Designing a nanobody against flagellar protein FlbD

Target, flagellar protein FlbD: MIAVTRRNGTCFALNPDLIERVEATPDTVITLVGGTRYVVTESVEQVVAEVRDFRAAVISAADFVQHSPSQRAGLHAVRDSDI

Starting nanobody, numbered sequentially along the chain: DVQLVESGGGLVQAGGSLRVSCAASGRTDILAFTGWFRQAPGKEREFVAAINLANGNTYYADSVKGRFTISRDSAKNTVYLQMNSLKPEDTAVYYCAAISFFQDIVDIGSTDWTYWGQGTQVTVSS

Modelled complex:
Amino acid sequence: MIAVTRRNGTCFALNPDLIERVEATPDTVITLVGGTRYVVTESVEQVVAEVRDFRAAVISAADFVQHSPSQRAGLHAVRDSDI
Amino acid sequence: DVQLVESGGGLVQAGGSLRVSCAASGRTDILAFTGWFRQAPGKEREFVAAINLANGNTYYADSVKGRFTISRDSAKNTVYLQMNSLKPEDTAVYYCAAISFFQDIVDIGSTDWTYWGQGTQVTVSS
């Protein structure tokens, strides 16, 4: 999930898989699939960076291998606390 | 699934410091946010602090900014709340909570978080 801030200062976590598009006009507008729209204080570049960071975290979590340290060494680093 | 266990609560004098911990176990790889809520007697549960586990960004309620610090130890799946300059108004049960990757929309300040601990009592005497 990514964190974004409404104009009124309230922050929410959003699943980026729901995002259809992100536009600047001049404010940043996130349009979800299904047509729901949020006006956010983050720039388009900030939203893109958060989506990248979230997707990197998901990929890292999916590489987790609980049965073999040698397999995990080849995948680099994403596991729960017991490396 | 995911279990959250708080520890480190206790009695402290006003102006003192205390650190509470939240240890996560189970499917901790699906967690997007970990945070702290508190509930004082006769009040609604309120947001205290959160950390985004993807990028380390932190979020605080206005009532605790500058006094409380949320941090993490990713190697231990543990999140900490360092509470400084404690006031009697900080007396509450402190709950650890987490948001999973699989939720769609969660207001950070709301109680709609995915997982909850059982709470730890913090008491600040005058």

All structures and outcomes described here are computed predictions, not experimental measurements.

1. What happens with N52K, in the binder's CDR2? Prediction: binding is expected to be much weaker. Asn52 only grazes the target's Glu50, and with lysine there the model finds no reliable way to dock the nanobody. A positive charge near a glutamate looks attractive, but the longer side chain may lack room. The starting design remains the running best.

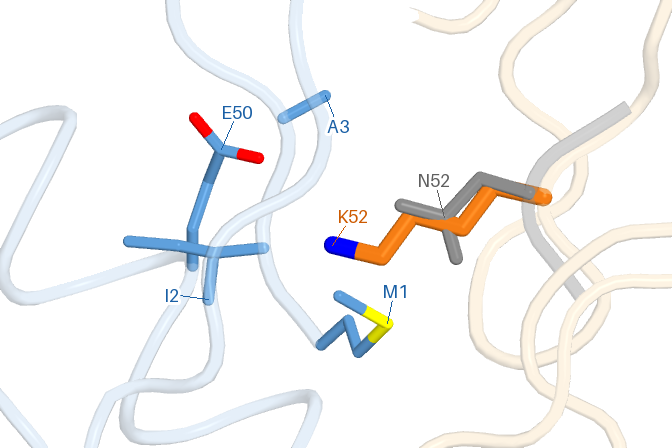
N52K laid onto the earlier pose, with the old side chain gray, the new one orange, and target residues Met1, Ile2, Ala3 and Glu50 blue. Only one of the repeated predictions is pictured each time, with dashes for its possible hydrogen bonds; the text follows the consensus of the predictions, so the two can differ.

2. How does I105M, in CDR3, fare? Prediction: it scores level with the running best and is not kept. Ile105 rests against the target's Phe12, Leu14 and Tyr38, and methionine keeps Phe12 and Tyr38 while losing Leu14. This hydrophobic patch on the target's strands seems to accept more than one nonpolar shape.

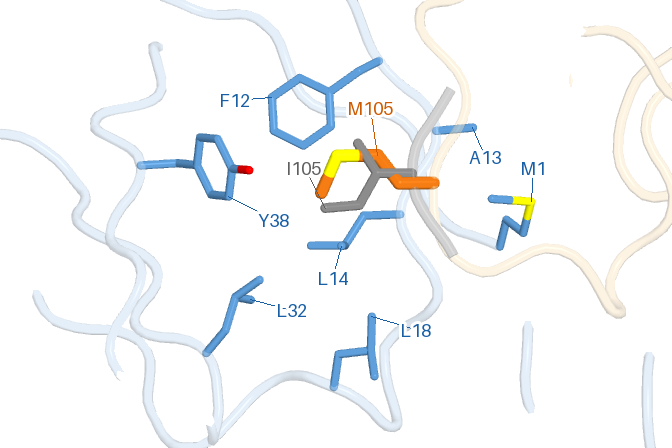
I105M among target residues including Phe12, Leu14 and Tyr38.

3. What does S100R do in CDR3? Prediction: it is computed to be highly unfavorable and is dropped. Ser100 makes only glancing contact with the target's Met1, yet the arginine variant has no dependable bound structure. The contacts do not explain this; perhaps the loop needs a small residue here to hold its shape.

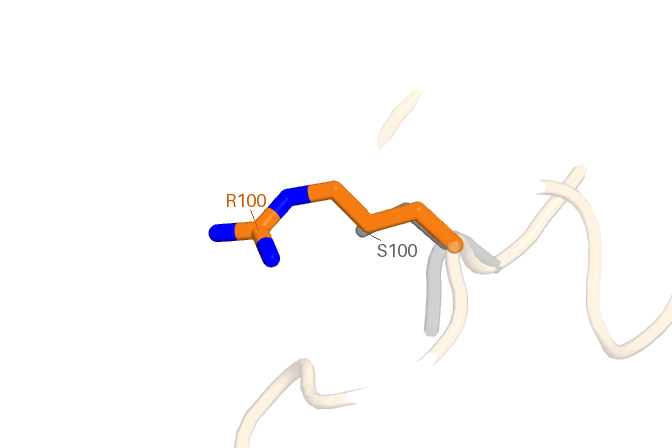
S100R laid onto the earlier pose, with no target residue near enough to be drawn.

4. What about I108S, further along CDR3? Prediction: it scores far below the running best. Ile108 forms a backbone hydrogen bond with the target's Cys11 and packs against Cys11 and Phe12; with serine, the binder cannot be placed with confidence. Serine could make the same backbone bond, so the missing hydrophobic bulk is the likelier cause. Isoleucine stays.

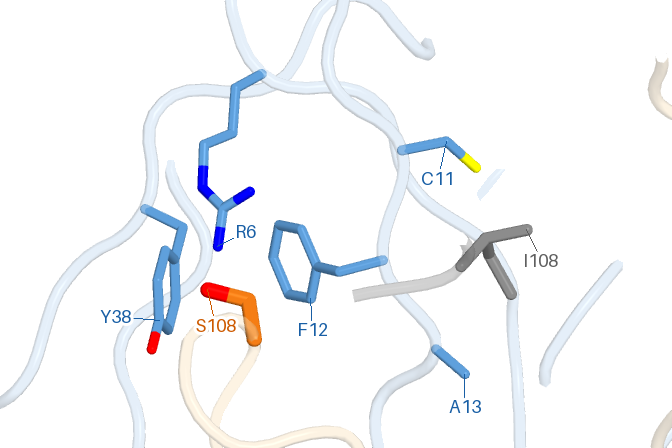
I108S overlaid on the earlier pose, near target residues Arg6, Cys11, Phe12, Ala13 and Tyr38.

5. How does the CDR3 substitution F101H affect the design? Prediction: it is expected to diminish binding and is set aside. Phe101 lies against Phe54 on a target helix, whereas histidine loses that contact and merely brushes the target's Met1. The more polar ring is probably a poorer partner for this nonpolar surface.

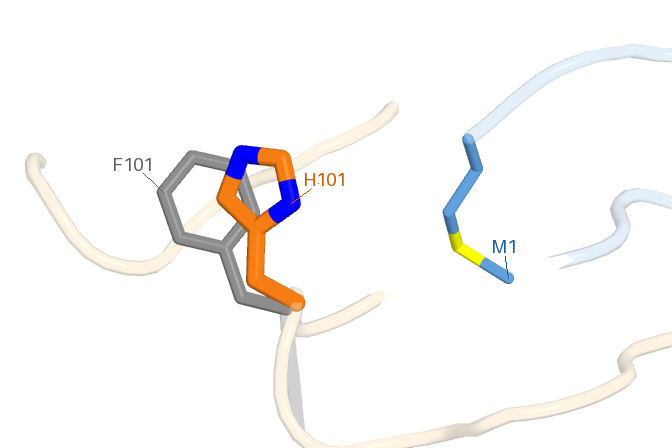
F101H with the old binder laid onto the new pose, beside target residue Met1.

6. What follows from D104Y+I105W+V106A, all in CDR3? Prediction: the combination is computed to be very harmful and is discarded. Asp104 and Val106 pair their backbones with the target's Asn15 and Ala13, respectively, while Ile105 occupies the hydrophobic patch. The variant yields no convincing complex. Reshaping this stretch may upset the backbone pairing, but no single substitution can be blamed.

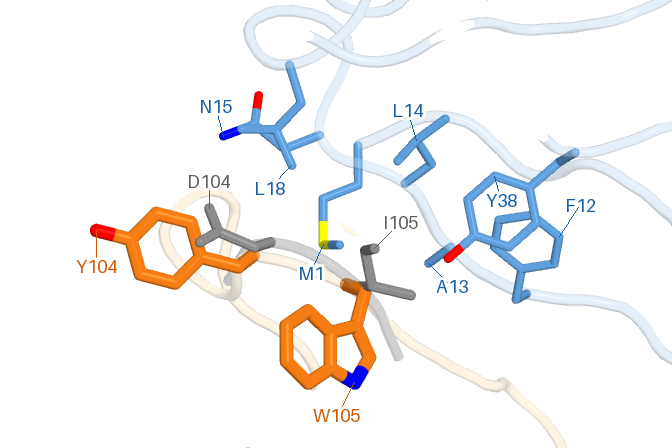
D104Y and I105W overlaid on the earlier pose, with target residues including Phe12, Leu14, Asn15 and Leu18.

7. Where does I105V leave the design? Prediction: modelled binding is essentially unchanged, and Ile105 is retained. The shorter valine still reaches the target's Phe12 but gives up Leu14 and Tyr38, while the binder's Gln103 gains a backbone hydrogen bond to the target's Asn15. Either that bond compensates, or the patch need not be fully covered.

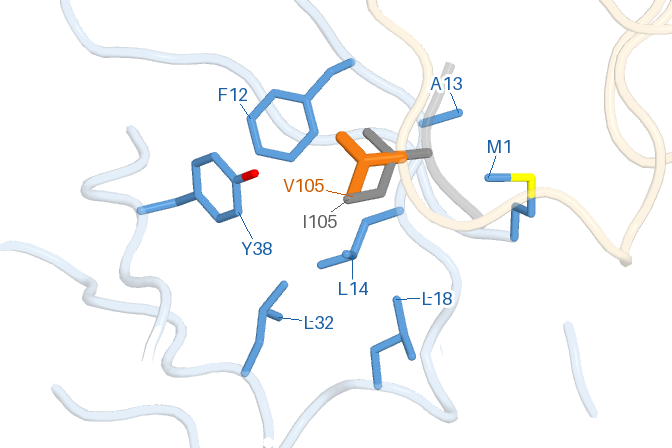
I105V with target residues including Phe12, Leu14 and Tyr38.

8. What is the effect of Y59Q in CDR2? Prediction: computed binding is weaker, so the running best stands. Tyr59 covers the target's Ala3 and Cys11, but glutamine holds only Cys11. Elsewhere, the binder's Ile108 gains contact with the target's Ala13, and its Ile105 loses the target's Phe12. A flat aromatic ring plausibly covers Ala3 and Cys11 better than a flexible amide does.

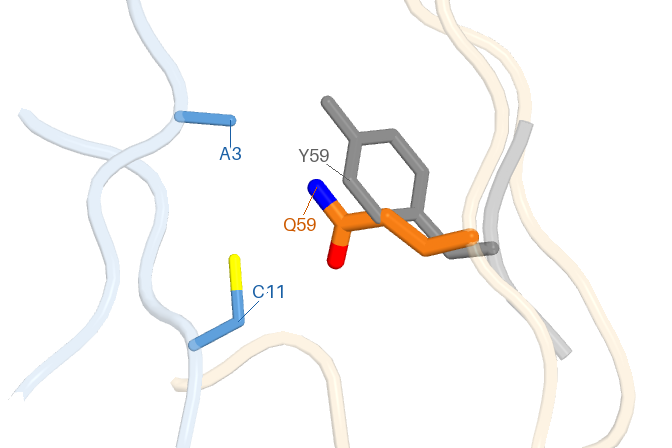
Y59Q beside target residues Ala3 and Cys11.

9. How does D107E, in CDR3, compare? Prediction: it is expected to boost binding, and this variant becomes the running best. Both aspartate and glutamate form a salt bridge with the target's Arg6, so the extra methylene may let the charges meet with less strain. The gain comes even though the binder's Ile105 loses its packing against the target's Phe12 and Tyr38.

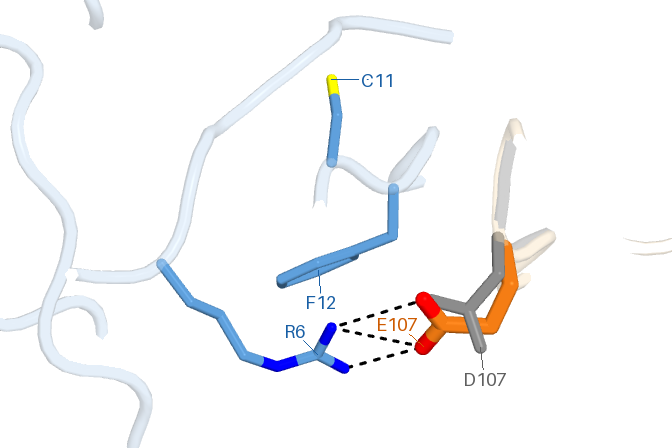
D107E with target residues Arg6, Cys11 and Phe12.

10. What comes of A54H+V106R+E107D, spanning CDR2 and CDR3? Prediction: it scores far below the running best and is not kept. Beforehand, the binder's Ala54 skims the target's Asp53, Phe54 and Ala57, while its Val106 and Glu107 bond to the target's Ala13 and Arg6. Afterward, no trustworthy docking emerges. Undoing step 9 probably costs something, and the bulkier histidine and arginine may fit poorly, but their effects cannot be separated.

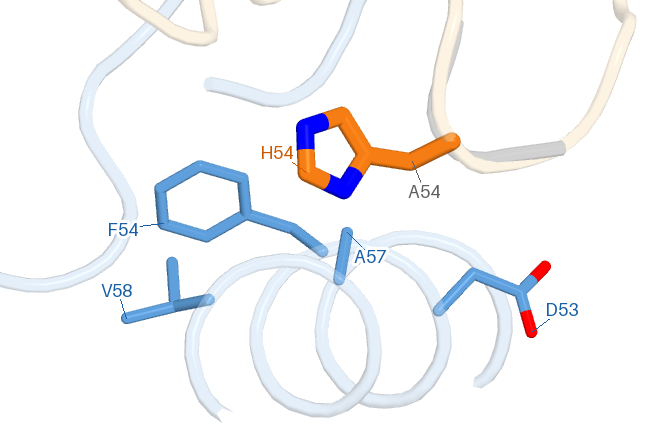
A54H laid onto the earlier pose, beside target residues Asp53, Phe54, Ala57 and Val58.

11. What does D29A+N57R+Y59F do across CDR1 and CDR2? Prediction: it is computed to be favorable, and all three substitutions are carried forward. Asn57 has no lasting contact, but Arg57 forms salt bridges with the target's Glu42 and Glu50 and hydrogen bonds to its Thr5 and the backbone of its Ala3. Phe59 keeps tyrosine's packing against the target's Ala3 and Cys11, and Ala29, like aspartate, just grazes the target's Ala61. Arginine reaching this acidic site is a plausible explanation, although no variant tests it alone.

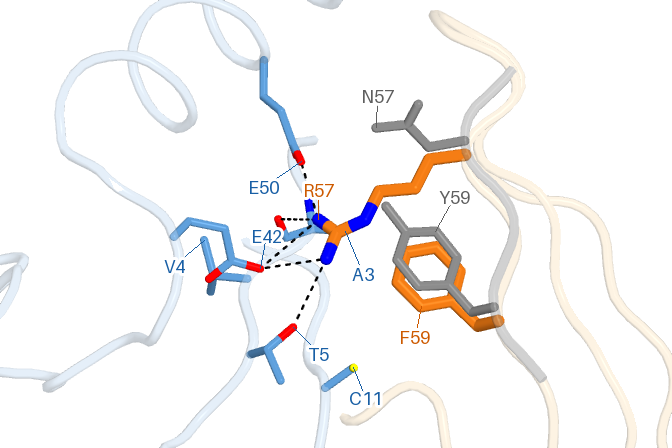
N57R and Y59F with target residues including Ala3, Thr5, Cys11, Glu42 and Glu50.

12. How does A54M+F59V+F101I, in CDR2 and CDR3, turn out? Prediction: modelled binding is much weaker, and the set is dropped. The binder's Met54 packs against the target's Phe54 and Ala57, whereas alanine in the running best meets Asp53; the binder's Asn55 also loses Asp53. Val59 keeps the target's Cys11 but not Ala3, and Ile101 keeps the target's Phe54 but not Val58. Losing the ring at position 59 echoes step 8, though this step alone cannot assign the cause.

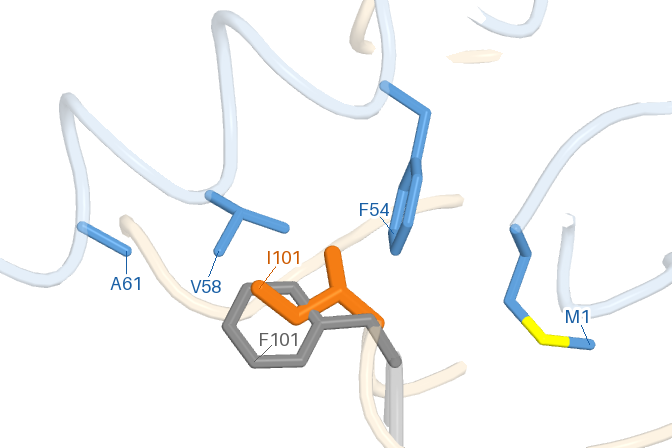
F101I with target residues Met1, Phe54, Val58 and Ala61.

13. What if D104K reverses a charge in CDR3? Prediction: it is computed to be harmless but no improvement, so Asp104 stays. Lysine preserves the backbone hydrogen bond with the target's Asn15 and the packing against its Leu18, and the binder's Phe101 and Gln103 gain backbone hydrogen bonds to Asn15. The backbone seems to matter more here than the charge.

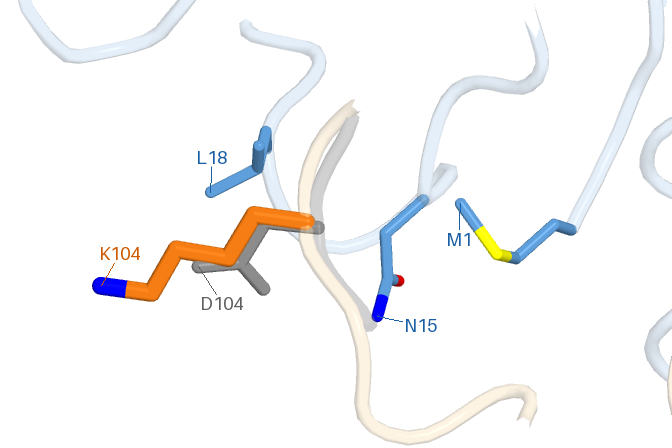
D104K beside target residues Met1, Asn15 and Leu18.

14. What results from R57F+V106P+G109S, in CDR2 and CDR3? Prediction: it is expected to diminish binding sharply and is discarded. The model settles on no credible complex. Phenylalanine cannot reproduce Arg57's salt bridges and hydrogen bonds, and proline lacks the amide hydrogen that Val106 may use to pair with the target's Ala13. Gly109 only brushes the target's Cys11. Any of the three substitutions could contribute.

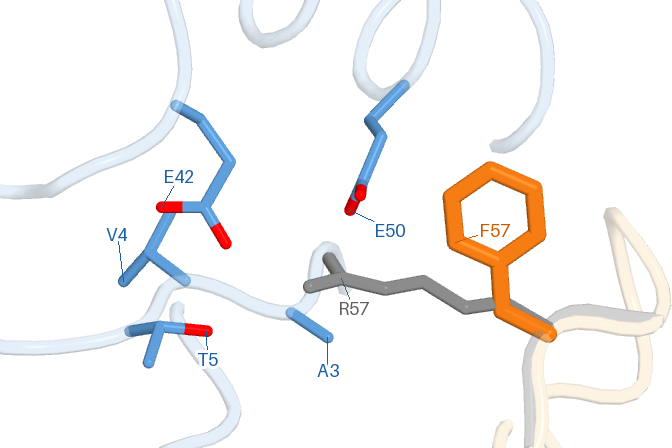
R57F overlaid on the earlier pose, with target residues Ala3, Val4, Thr5, Glu42 and Glu50.

15. How does F101I fare on its own? Prediction: it scores above the running best and is carried forward. Phe101 contacts the target's Phe54 and Val58, and isoleucine retains only Phe54. The binder's Gln103 gains a backbone hydrogen bond to the target's Asn15, while its Ile105 loses the target's Leu18. A smaller side chain that, unlike histidine, stays hydrophobic may help the loop settle. The loss in step 12 therefore probably involves A54M, F59V or both.

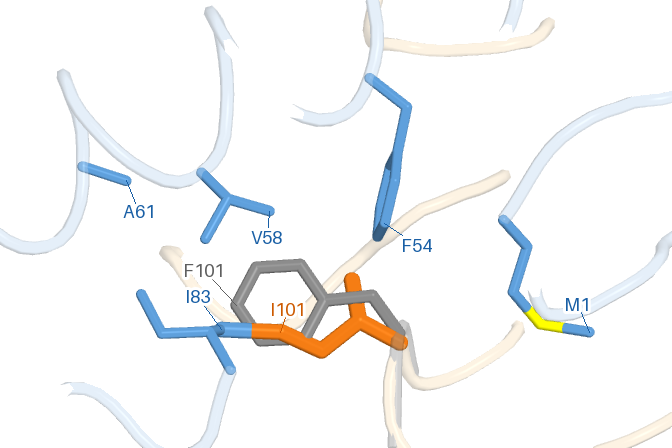
F101I among target residues Met1, Phe54, Val58, Ala61 and Ile83.

16. What about A54V+G56D+D104K, in CDR2 and CDR3? Prediction: computed binding is about the same, and the set is not adopted. The binder's Val54 packs against the target's Asp53, Phe54 and Ala57, which alanine only skims. Position 56 makes no steady contact either way, and Lys104 keeps aspartate's contacts with the target's Asn15 and Leu18. The binder's Ile105 regains Leu18 while its Asn55 loses Asp53, so gains and losses may cancel.

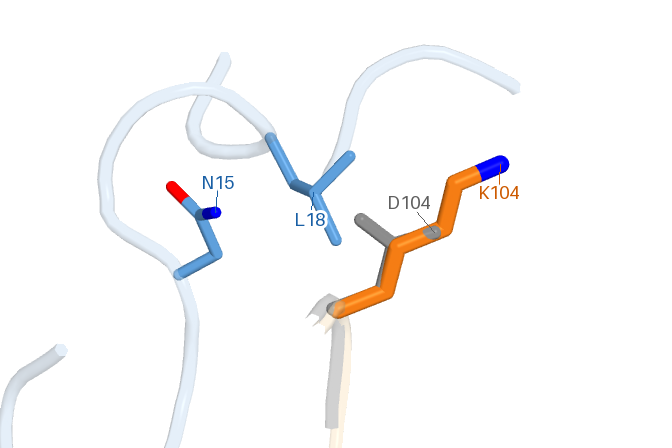
D104K next to target residues Asn15 and Leu18.

The best design overall comes from step 15 and carries D29A+N57R+Y59F+F101I+D107E. Its predicted binding is much stronger than that of the starting nanobody, and its interface is modelled with confidence.

Final sequence: DVQLVESGGGLVQAGGSLRVSCAASGRTAILAFTGWFRQAPGKEREFVAAINLANGRTFYADSVKGRFTISRDSAKNTVYLQMNSLKPEDTAVYYCAAISIFQDIVEIGSTDWTYWGQGTQVTVSS

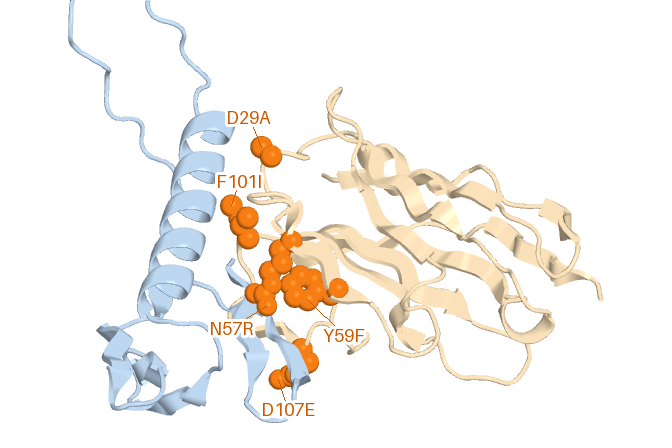
The whole final complex, with the target pale blue, the binder pale orange, and side chains that differ from the start as orange spheres.

The predictions favor a binder whose CDR3 runs along the target's strand, pairing the backbones of positions 104, 106 and 108 with the target's Asn15, Ala13 and Cys11. Position 104 accepts aspartate or lysine, 105 accepts isoleucine, methionine or valine, and 108 appears to need hydrophobic bulk. Glutamate at 107 is preferred over aspartate opposite the target's Arg6, and isoleucine at 101 is the best residue tried against the target's Phe54.

In CDR2, the favored design has an aromatic ring at 59 over the target's Ala3 and Cys11, and arginine at 57 reaching the target's Glu42 and Glu50, though the arginine's benefit is inferred from a combined step. The binder's Ala32, Phe33, Ile99 and Gln103 gather around the target's Met1, but alternatives there are untested.

The predictions argue against lysine at binder position 52, arginine at 100, and polar replacements at 59, 101 or 108. Val106 is safest left alone: every variant that replaces it scores far below the running best, although each also carries other substitutions.